Biochemist: The target is a DUF4329 domain-containing protein from Roseovarius, possibly just one domain of it, and the binder is a nanobody.

Target: MRIIAFLALLAATPSAAPAQTADEIGVARHVLSQAQARSVAENREYCGYIGYTAAGQLATTRPRRGHLNYCQPSWPEGLRVVASWHTHGAYDDNAWSEVPTVNDIRADKGEGINGYVGTPAGRLWFLDTRRMEVRQLCSPGCIPADPRHVMGAEGPIARAYTLRELMRREAAQFP

Starting nanobody: DVQLQASGGGSVQAGGSLRLSCVASQNIVGFNVMGWYRQVPGSQRERVALIQPDIGELAGSVEGRFTISRDNAKNSIYLQMNNLKPEDSAVYYCRAFNRYKYWGQGTQVTVSS

Backbone model:
Amino acid sequence: MRIIAFLALLAATPSAAPAQTADEIGVARHVLSQAQARSVAENREYCGYIGYTAAGQLATTRPRRGHLNYCQPSWPEGLRVVASWHTHGAYDDNAWSEVPTVNDIRADKGEGINGYVGTPAGRLWFLDTRRMEVRQLCSPGCIPADPRHVMGAEGPIARAYTLRELMRREAAQFP
Amino acid sequence: DVQLQASGGGSVQAGGSLRLSCVASQNIVGFNVMGWYRQVPGSQRERVALIQPDIGELAGSVEGRFTISRDNAKNSIYLQMNNLKPEDSAVYYCRAFNRYKYWGQGTQVTVSS
Repeated sequence: MRIIAFLALLAATPSAAPAQTADEIGVARHVLSQAQARSVAENREYCGYIGYTAAGQLATTRPRRGHLNYCQPSWPEGLRVVASWHTHGAYDDNAWSEVPTVNDIRADKGEGINGYVGTPAGRLWFLDTRRMEVRQLCSPGCIPADPRHVMGAEGPIARAYTLRELMRREAAQFP
Repeated sequence: DVQLQASGGGSVQAGGSLRLSCVASQNIVGFNVMGWYRQVPGSQRERVALIQPDIGELAGSVEGRFTISRDNAKNSIYLQMNNLKPEDSAVYYCRAFNRYKYWGQGTQVTVSS
């Protein structure tokens, strides 16, 4: 019997994300607030990870400067990663930026972590990969908002979406 | 900024096959939805197919005959069109969505009886 499949199965199997903590939320809000001004000014995503050091301290990676519509942070050494974070750039009335995407939550699920998204309106979203849901942790303006943001520009925005609701919302942009 | 280049159109007899390709100027992993539309002169563009990361959906009129697929390594989506009919004749456009909606230039498909 060969043992090779045992190691490959462990490496390929997604693990459940660690449970969210109140300290984790505070760190996410802080790092997103700090990145928001540049994200808005440059209309570019910024991203990183949140995790624990060997000493048990919650830490973040250095912000990665991304692109207009995506950002890929490098996986850190020396952190036990619990979540990703990223911003959605500046307000644009031709853009859909206020809700995390199916891609956002699937990427976090694939990495075995949760996620945090900050939006141009200053919404803070939690991407719960154990439930495959996204939910607002606080109202618009929770992190610094783009002052050009127009409320209601993307239509009604729910407090939470399941994965299937996100898929339907995104497909509805393709009438 | 984003360019979508559709190709693979042409003329074919009814019952034939064609494969359309759409190559993006950026990494398609970042698009939430991509798809194909078609337009006959004098009509609105109609959706033929869409694809999200793991799931494709086809219009009822082409279900069973067409297949949409995604190749992240080639930065492309494809529309495989089998058992083509004269009513499939149209200009075909690819479309992509992330924060913004993008259209490609069209490629003509002509199916003769």

How does it sit?

Structural biologist: All structures and effects here are computed predictions, without experimental testing. Numbering runs sequentially along each chain. CDR3 lies against target loops around Asn69 and Trp96, CDR1 meets target Asn103, and CDR2 reaches target Arg106 and Met167. Framework and CDR residues surround target Phe174. This design is our initial reference.

Biochemist: The first trial makes Phe31 to Pro, Phe97 to Leu and Arg99 to Tyr. Phe31 grazes target Asn103, Phe97 rests on target Trp96 and Phe174, and Arg99 hydrogen-bonds to target Leu68, His88, Trp96 and Ser97.

Structural biologist: Predicted binding is greatly reduced, with no reliable pose. Losing arginine's hydrogen bonds is a plausible cause, though all three mutations could contribute.

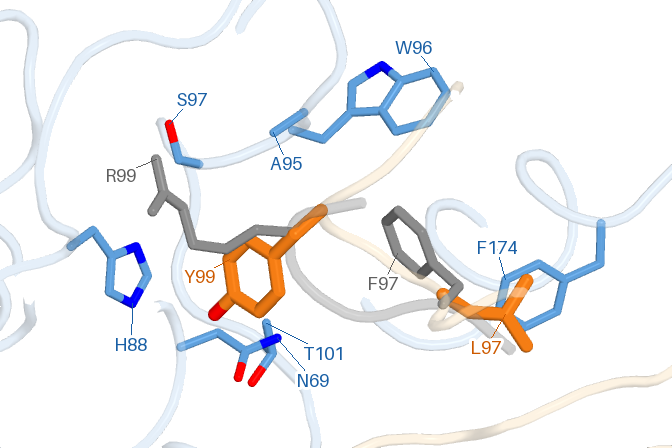
Arg99 to Tyr and Phe97 to Leu near target His88, Trp96 and Phe174, with old side chains gray, new ones orange and target residues blue. Throughout, dashed lines are the polar contacts of just the one model drawn; the text counts only contacts that most of the models share.

Biochemist: What about Asn32 to Lys with Lys101 to Thr? Asn32 brushes target Thr101, Asn103 and Glu170, while Lys101 hydrogen-bonds to target Gln173.

Structural biologist: The pair is predicted to be severely damaging. No dependable pose emerges, so contacts cannot tell us why.

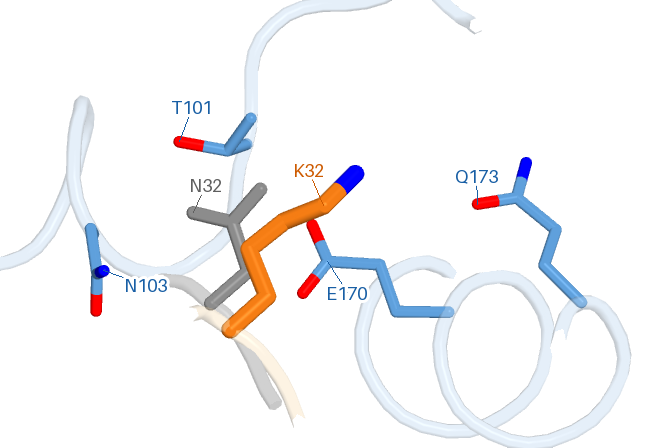
Asn32 to Lys beside target Thr101, Asn103 and Glu170.

Biochemist: Next come Asp54 to Ala, Ile55 to Leu and Arg99 to Asn. Asp54 forms a salt bridge with target Arg106, Ile55 touches target Met167, and Arg99 has its hydrogen-bond network.

Structural biologist: The modelled interaction gets much weaker and the placement becomes uncertain. Alanine cannot form a salt bridge, and asparagine is probably too short to replace arginine.

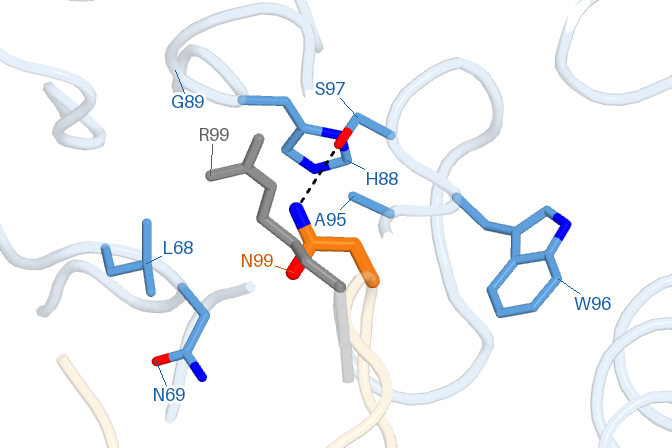
Arg99 to Asn near target Leu68, His88 and Ser97.

Biochemist: Suppose Asn32 to Asp, at that light contact near target Thr101, accompanies Arg99 to Tyr in the network around target His88.

Structural biologist: This is expected to reduce affinity. Asp32 hydrogen-bonds to target Thr101 and Asn103, but sits near the like charge of target Glu170. Tyr99 bonds to target Glu45 yet lacks arginine's bonds to Leu68, His88 and Ser97, which may outweigh the gains.

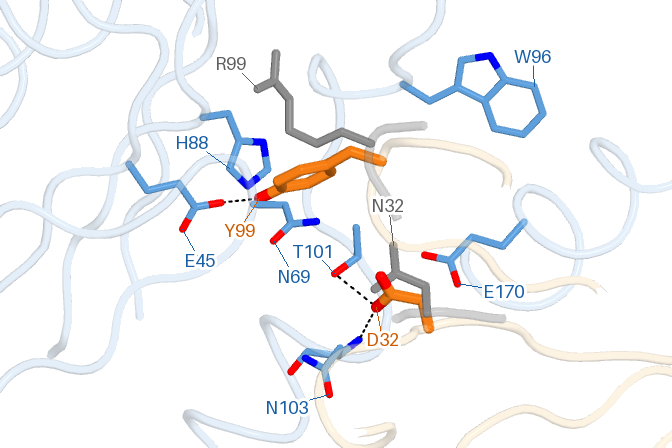
Arg99 to Tyr and Asn32 to Asp near target Glu45, His88 and Thr101.

Biochemist: And Pro53 to Phe, Ile55 to Leu and Tyr100 to His? Pro53 skims target Asn103 and Arg106, and Ile55 touches target Met167. Tyr100 lies along target Leu68, Asn94 and Ala95 and hydrogen-bonds to Asp92.

Structural biologist: That design is predicted to bind far more tightly and becomes the reference. Phe53 covers target Val102, Arg106 and Met167. Leu55 has no lasting contact, and His100 keeps only target Leu68 and Ala95. Burying a largely nonpolar patch under the new phenyl ring is the likeliest explanation, although it isn't isolated.

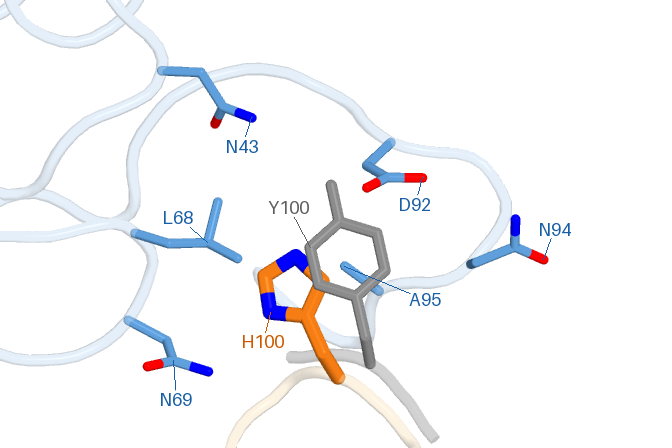
Tyr100 to His beside target Leu68, Asp92 and Ala95.

Biochemist: Now Val29 to Leu, Phe53 to Tyr and Asn98 to Tyr. Val29 grazes target Asn103, Phe53 covers that patch, and Asn98 hydrogen-bonds with target Asn69.

Structural biologist: Predicted binding falls sharply. Leu29 remains marginal, Tyr53 loses target Met167, and Tyr98 trades its bonds to target Asn69 for one to Asn103. Both tyrosines may fit less well.

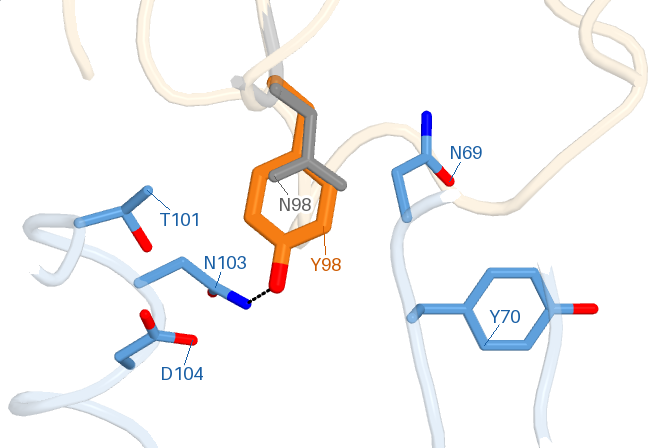
Asn98 to Tyr near target Asn69 and Asn103.

Biochemist: Take Gly30 to Asn, Asn98 to Gly and Lys101 to Leu. Gly30 hardly meets target Asn103, Asn98 bonds to target Asn69, and Lys101 touches target Trp96 and bonds to Gln173.

Structural biologist: The modelled interaction gets weaker. Asn30 reaches target Met1, Ile3 and Tyr70, and Leu101 lies on target Trp96 and Phe174, but Gly98 makes no stable contact. Lost polar interactions probably dominate, including a salt bridge the reference makes between binder Arg99 and target Glu45.

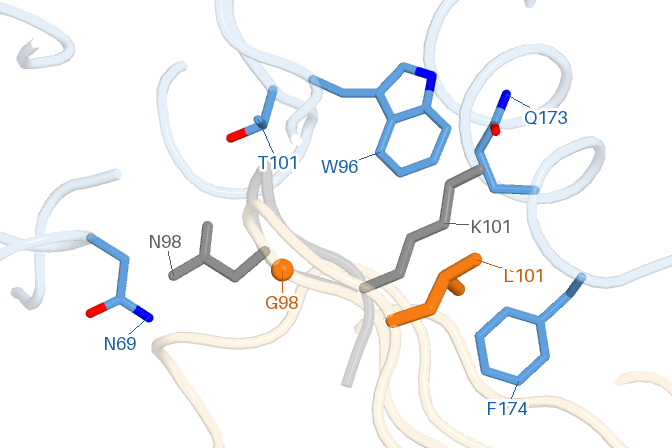
Lys101 to Leu and Asn98 to Gly near target Asn69, Trp96 and Gln173.

Biochemist: What of Ala96 to Trp, Phe97 to Glu and Arg99 to His? Ala96 brushes target Phe174, Phe97 nestles among target Trp96, Glu170, Gln173 and Phe174, and Arg99 pairs with target Glu45.

Structural biologist: They are predicted to be highly damaging, leaving no trustworthy pose. A carboxylate would plausibly suit that aromatic and acidic site poorly, and histidine lacks arginine's reach.

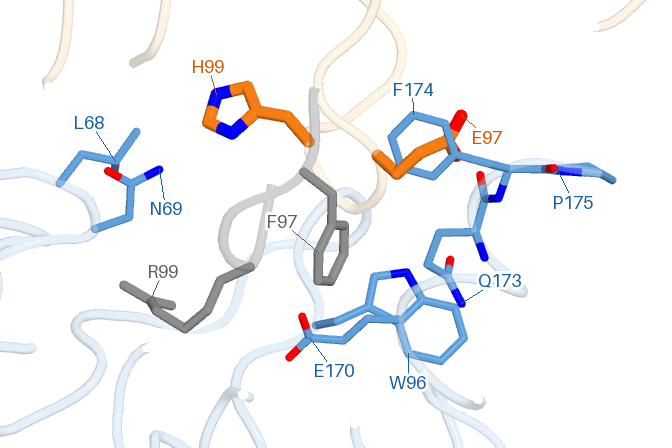
Arg99 to His and Phe97 to Glu, overlaid on the reference pose, near target Asn69, Trp96 and Phe174.

Biochemist: Then Asn32 to Glu with Arg95 to Lys? Asn32 now touches target Val102 and bonds to Glu170, while Arg95 leans on target Phe174.

Structural biologist: These are expected to enhance affinity, and the reference takes both. Glu32 hydrogen-bonds to target Thr101, Asn103 and the backbone of Val102 and Asn103. Lys95 keeps target Phe174 and adds a bond to the Gln173 backbone. The added bonds apparently outweigh repulsion from target Glu170.

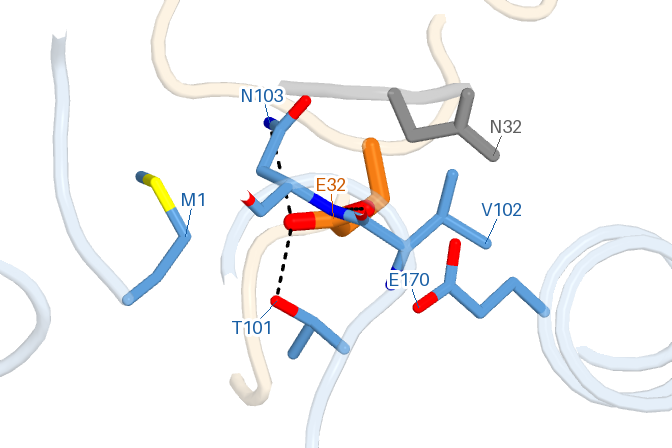
Asn32 to Glu beside target Thr101, Val102, Asn103 and Glu170.

Biochemist: Consider Val29 to Thr, Phe31 to Val and Arg99 to Pro. Val29's backbone bonds to target Asn103, Phe31 grazes it, and Arg99 retains its salt bridge and network.

Structural biologist: The variant is predicted to bind much more weakly. Thr29 loses its bond and Val31 has no persistent contact. Pro99 keeps the backbone bond to target Trp96 and touches Thr101, but cannot supply arginine's charge or hydrogen-bond donors, probably the main cost.

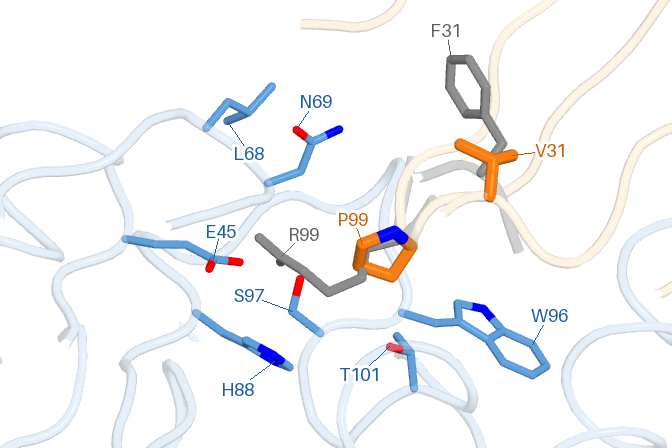
Arg99 to Pro and Phe31 to Val, with target Glu45, His88 and Trp96.

Biochemist: How about Val29 to Ala, Gly30 to Leu and Met34 to Ala? Val29 and Gly30 bond to target Asn103 through their backbones, and Met34 scarcely meets target Phe174.

Structural biologist: Predicted binding is improved, making this the reference. Both backbone bonds survive, Ala34 stays peripheral, and Leu30 settles against target Met1, Ile3 and Tyr70. That hydrophobic contact may explain the gain.

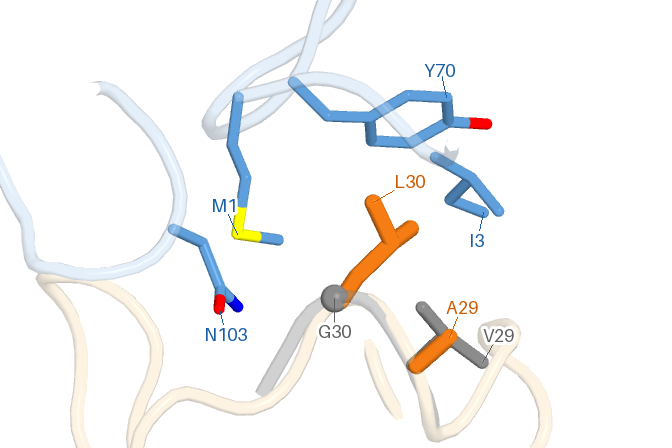
Gly30 to Leu and Val29 to Ala near target Met1, Ile3, Tyr70 and Asn103.

Biochemist: Next, Leu30 to His and Gly35 to Glu. Leu30 sits on that hydrophobic cluster, and Gly35 just brushes target Phe174.

Structural biologist: A large drop in affinity is predicted. His30 keeps target Tyr70 and Asn103 but loses Met1 and Ile3. Glu35 bonds to target Gln173, while binder Val33 and Tyr37 stop packing against target Phe174, suggesting crowding.

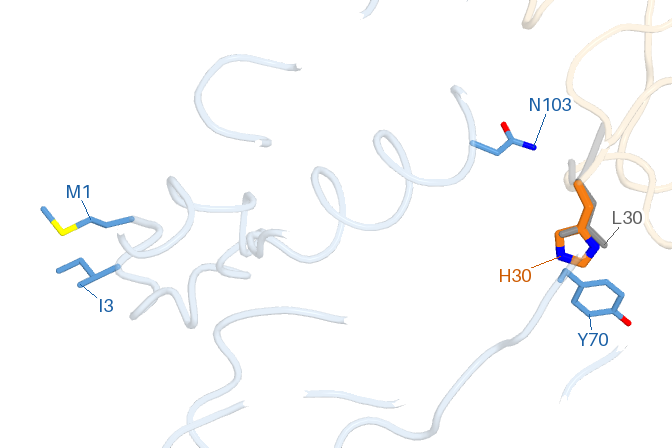
Leu30 to His beside target Met1, Ile3 and Tyr70.

Biochemist: And Phe97 to Met with Tyr102 to Trp? Phe97 contacts target Trp96, Glu170, Gln173 and Phe174, and Tyr102 hydrogen-bonds to target Asn69.

Structural biologist: Predicted binding is essentially unchanged, so the reference stays. Met97 keeps all those neighbours except target Trp96, and Trp102 only skims target Leu68 and Asn69. Flexible, nonpolar methionine seems an adequate substitute, and the tyrosine's bond looks dispensable.

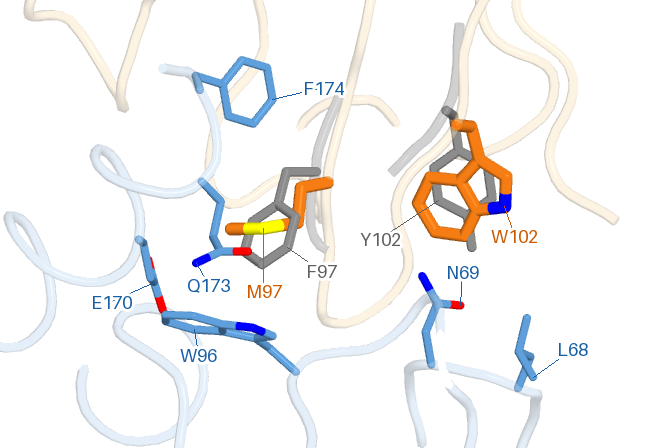
Phe97 to Met and Tyr102 to Trp near target Asn69, Trp96 and Phe174.

Biochemist: What if Phe97 to Met, at that same site, comes with Gly35 to Lys, where glycine grazes target Phe174?

Structural biologist: The modelled interaction gets far weaker. Met97 touches target Trp96, Glu170 and Phe174. Lys35 packs against target Phe174 and bonds to its backbone, while binder Tyr37 and Arg47 lose that residue. Since Met97 appeared tolerated alongside Trp102, suspicion falls on lysine displacing the framework contacts.

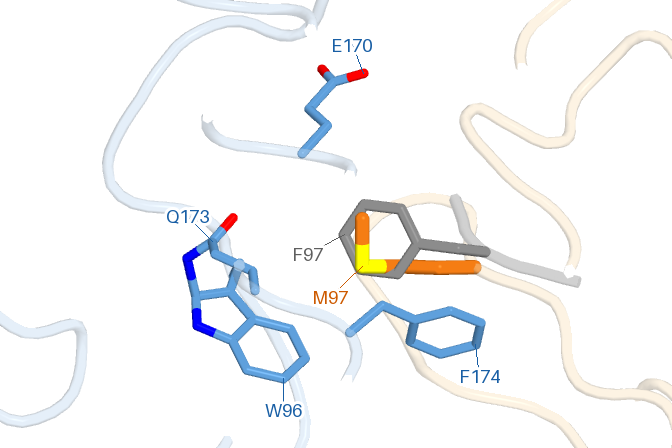
Phe97 to Met among target Trp96, Glu170, Gln173 and Phe174.

Biochemist: Take Leu30 to Phe, Gly35 to Glu and Phe97 to Pro. Leu30 touches target Met1, Ile3 and Tyr70, while Gly35 borders target Phe174 and Phe97 rests on it.

Structural biologist: This combination is predicted to be very damaging, and no credible pose is found. Glutamate could crowd target Phe174 and proline could distort CDR3, but their effects cannot be separated from that of Phe30.

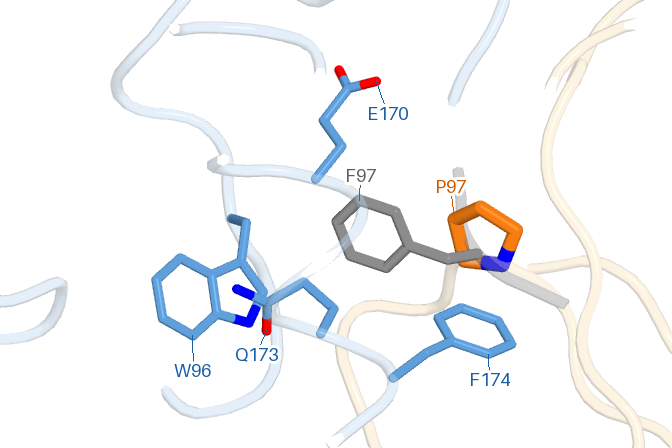
Phe97 to Pro, overlaid on the reference pose, near target Trp96 and Phe174.

Biochemist: Which design is best overall?

Structural biologist: The reference carrying Ala29, Leu30, Glu32, Ala34, Phe53, Leu55, Lys95 and His100. It has a confidently modelled interface and is predicted to bind far more tightly than the start.

Final nanobody: DVQLQASGGGSVQAGGSLRLSCVASQNIALFEVAGWYRQVPGSQRERVALIQFDLGELAGSVEGRFTISRDNAKNSIYLQMNNLKPEDSAVYYCKAFNRHKYWGQGTQVTVSS

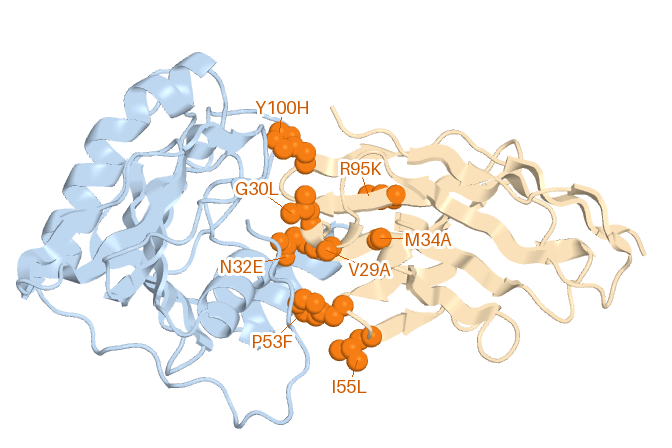
The final complex, with the target pale blue, the binder pale orange and side chains that differ from the start as orange spheres.

Biochemist: So what does this target want?

Structural biologist: The predictions favor binder Arg99 for its long, charged reach to target Glu45 and the nearby backbone, with Asn98 bonding to target Asn69. They favor hydrophobic cover from Leu30 on target Met1, Ile3 and Tyr70, and from Phe53 on target Val102 and Met167. Binder Glu32 suits the hydrogen-bond donors from target Thr101 to Asn103. Target Phe174 is best enclosed by binder Val33, Tyr37, Arg47, Leu50, Lys95 and a sizeable nonpolar residue at 97, Phe or possibly Met.

They disfavor replacing binder Arg99 or Asn98, putting long charged side chains at Gly35, and using Leu, Glu or Pro at 97. Because mutations always came in groups, each individual preference remains an inference.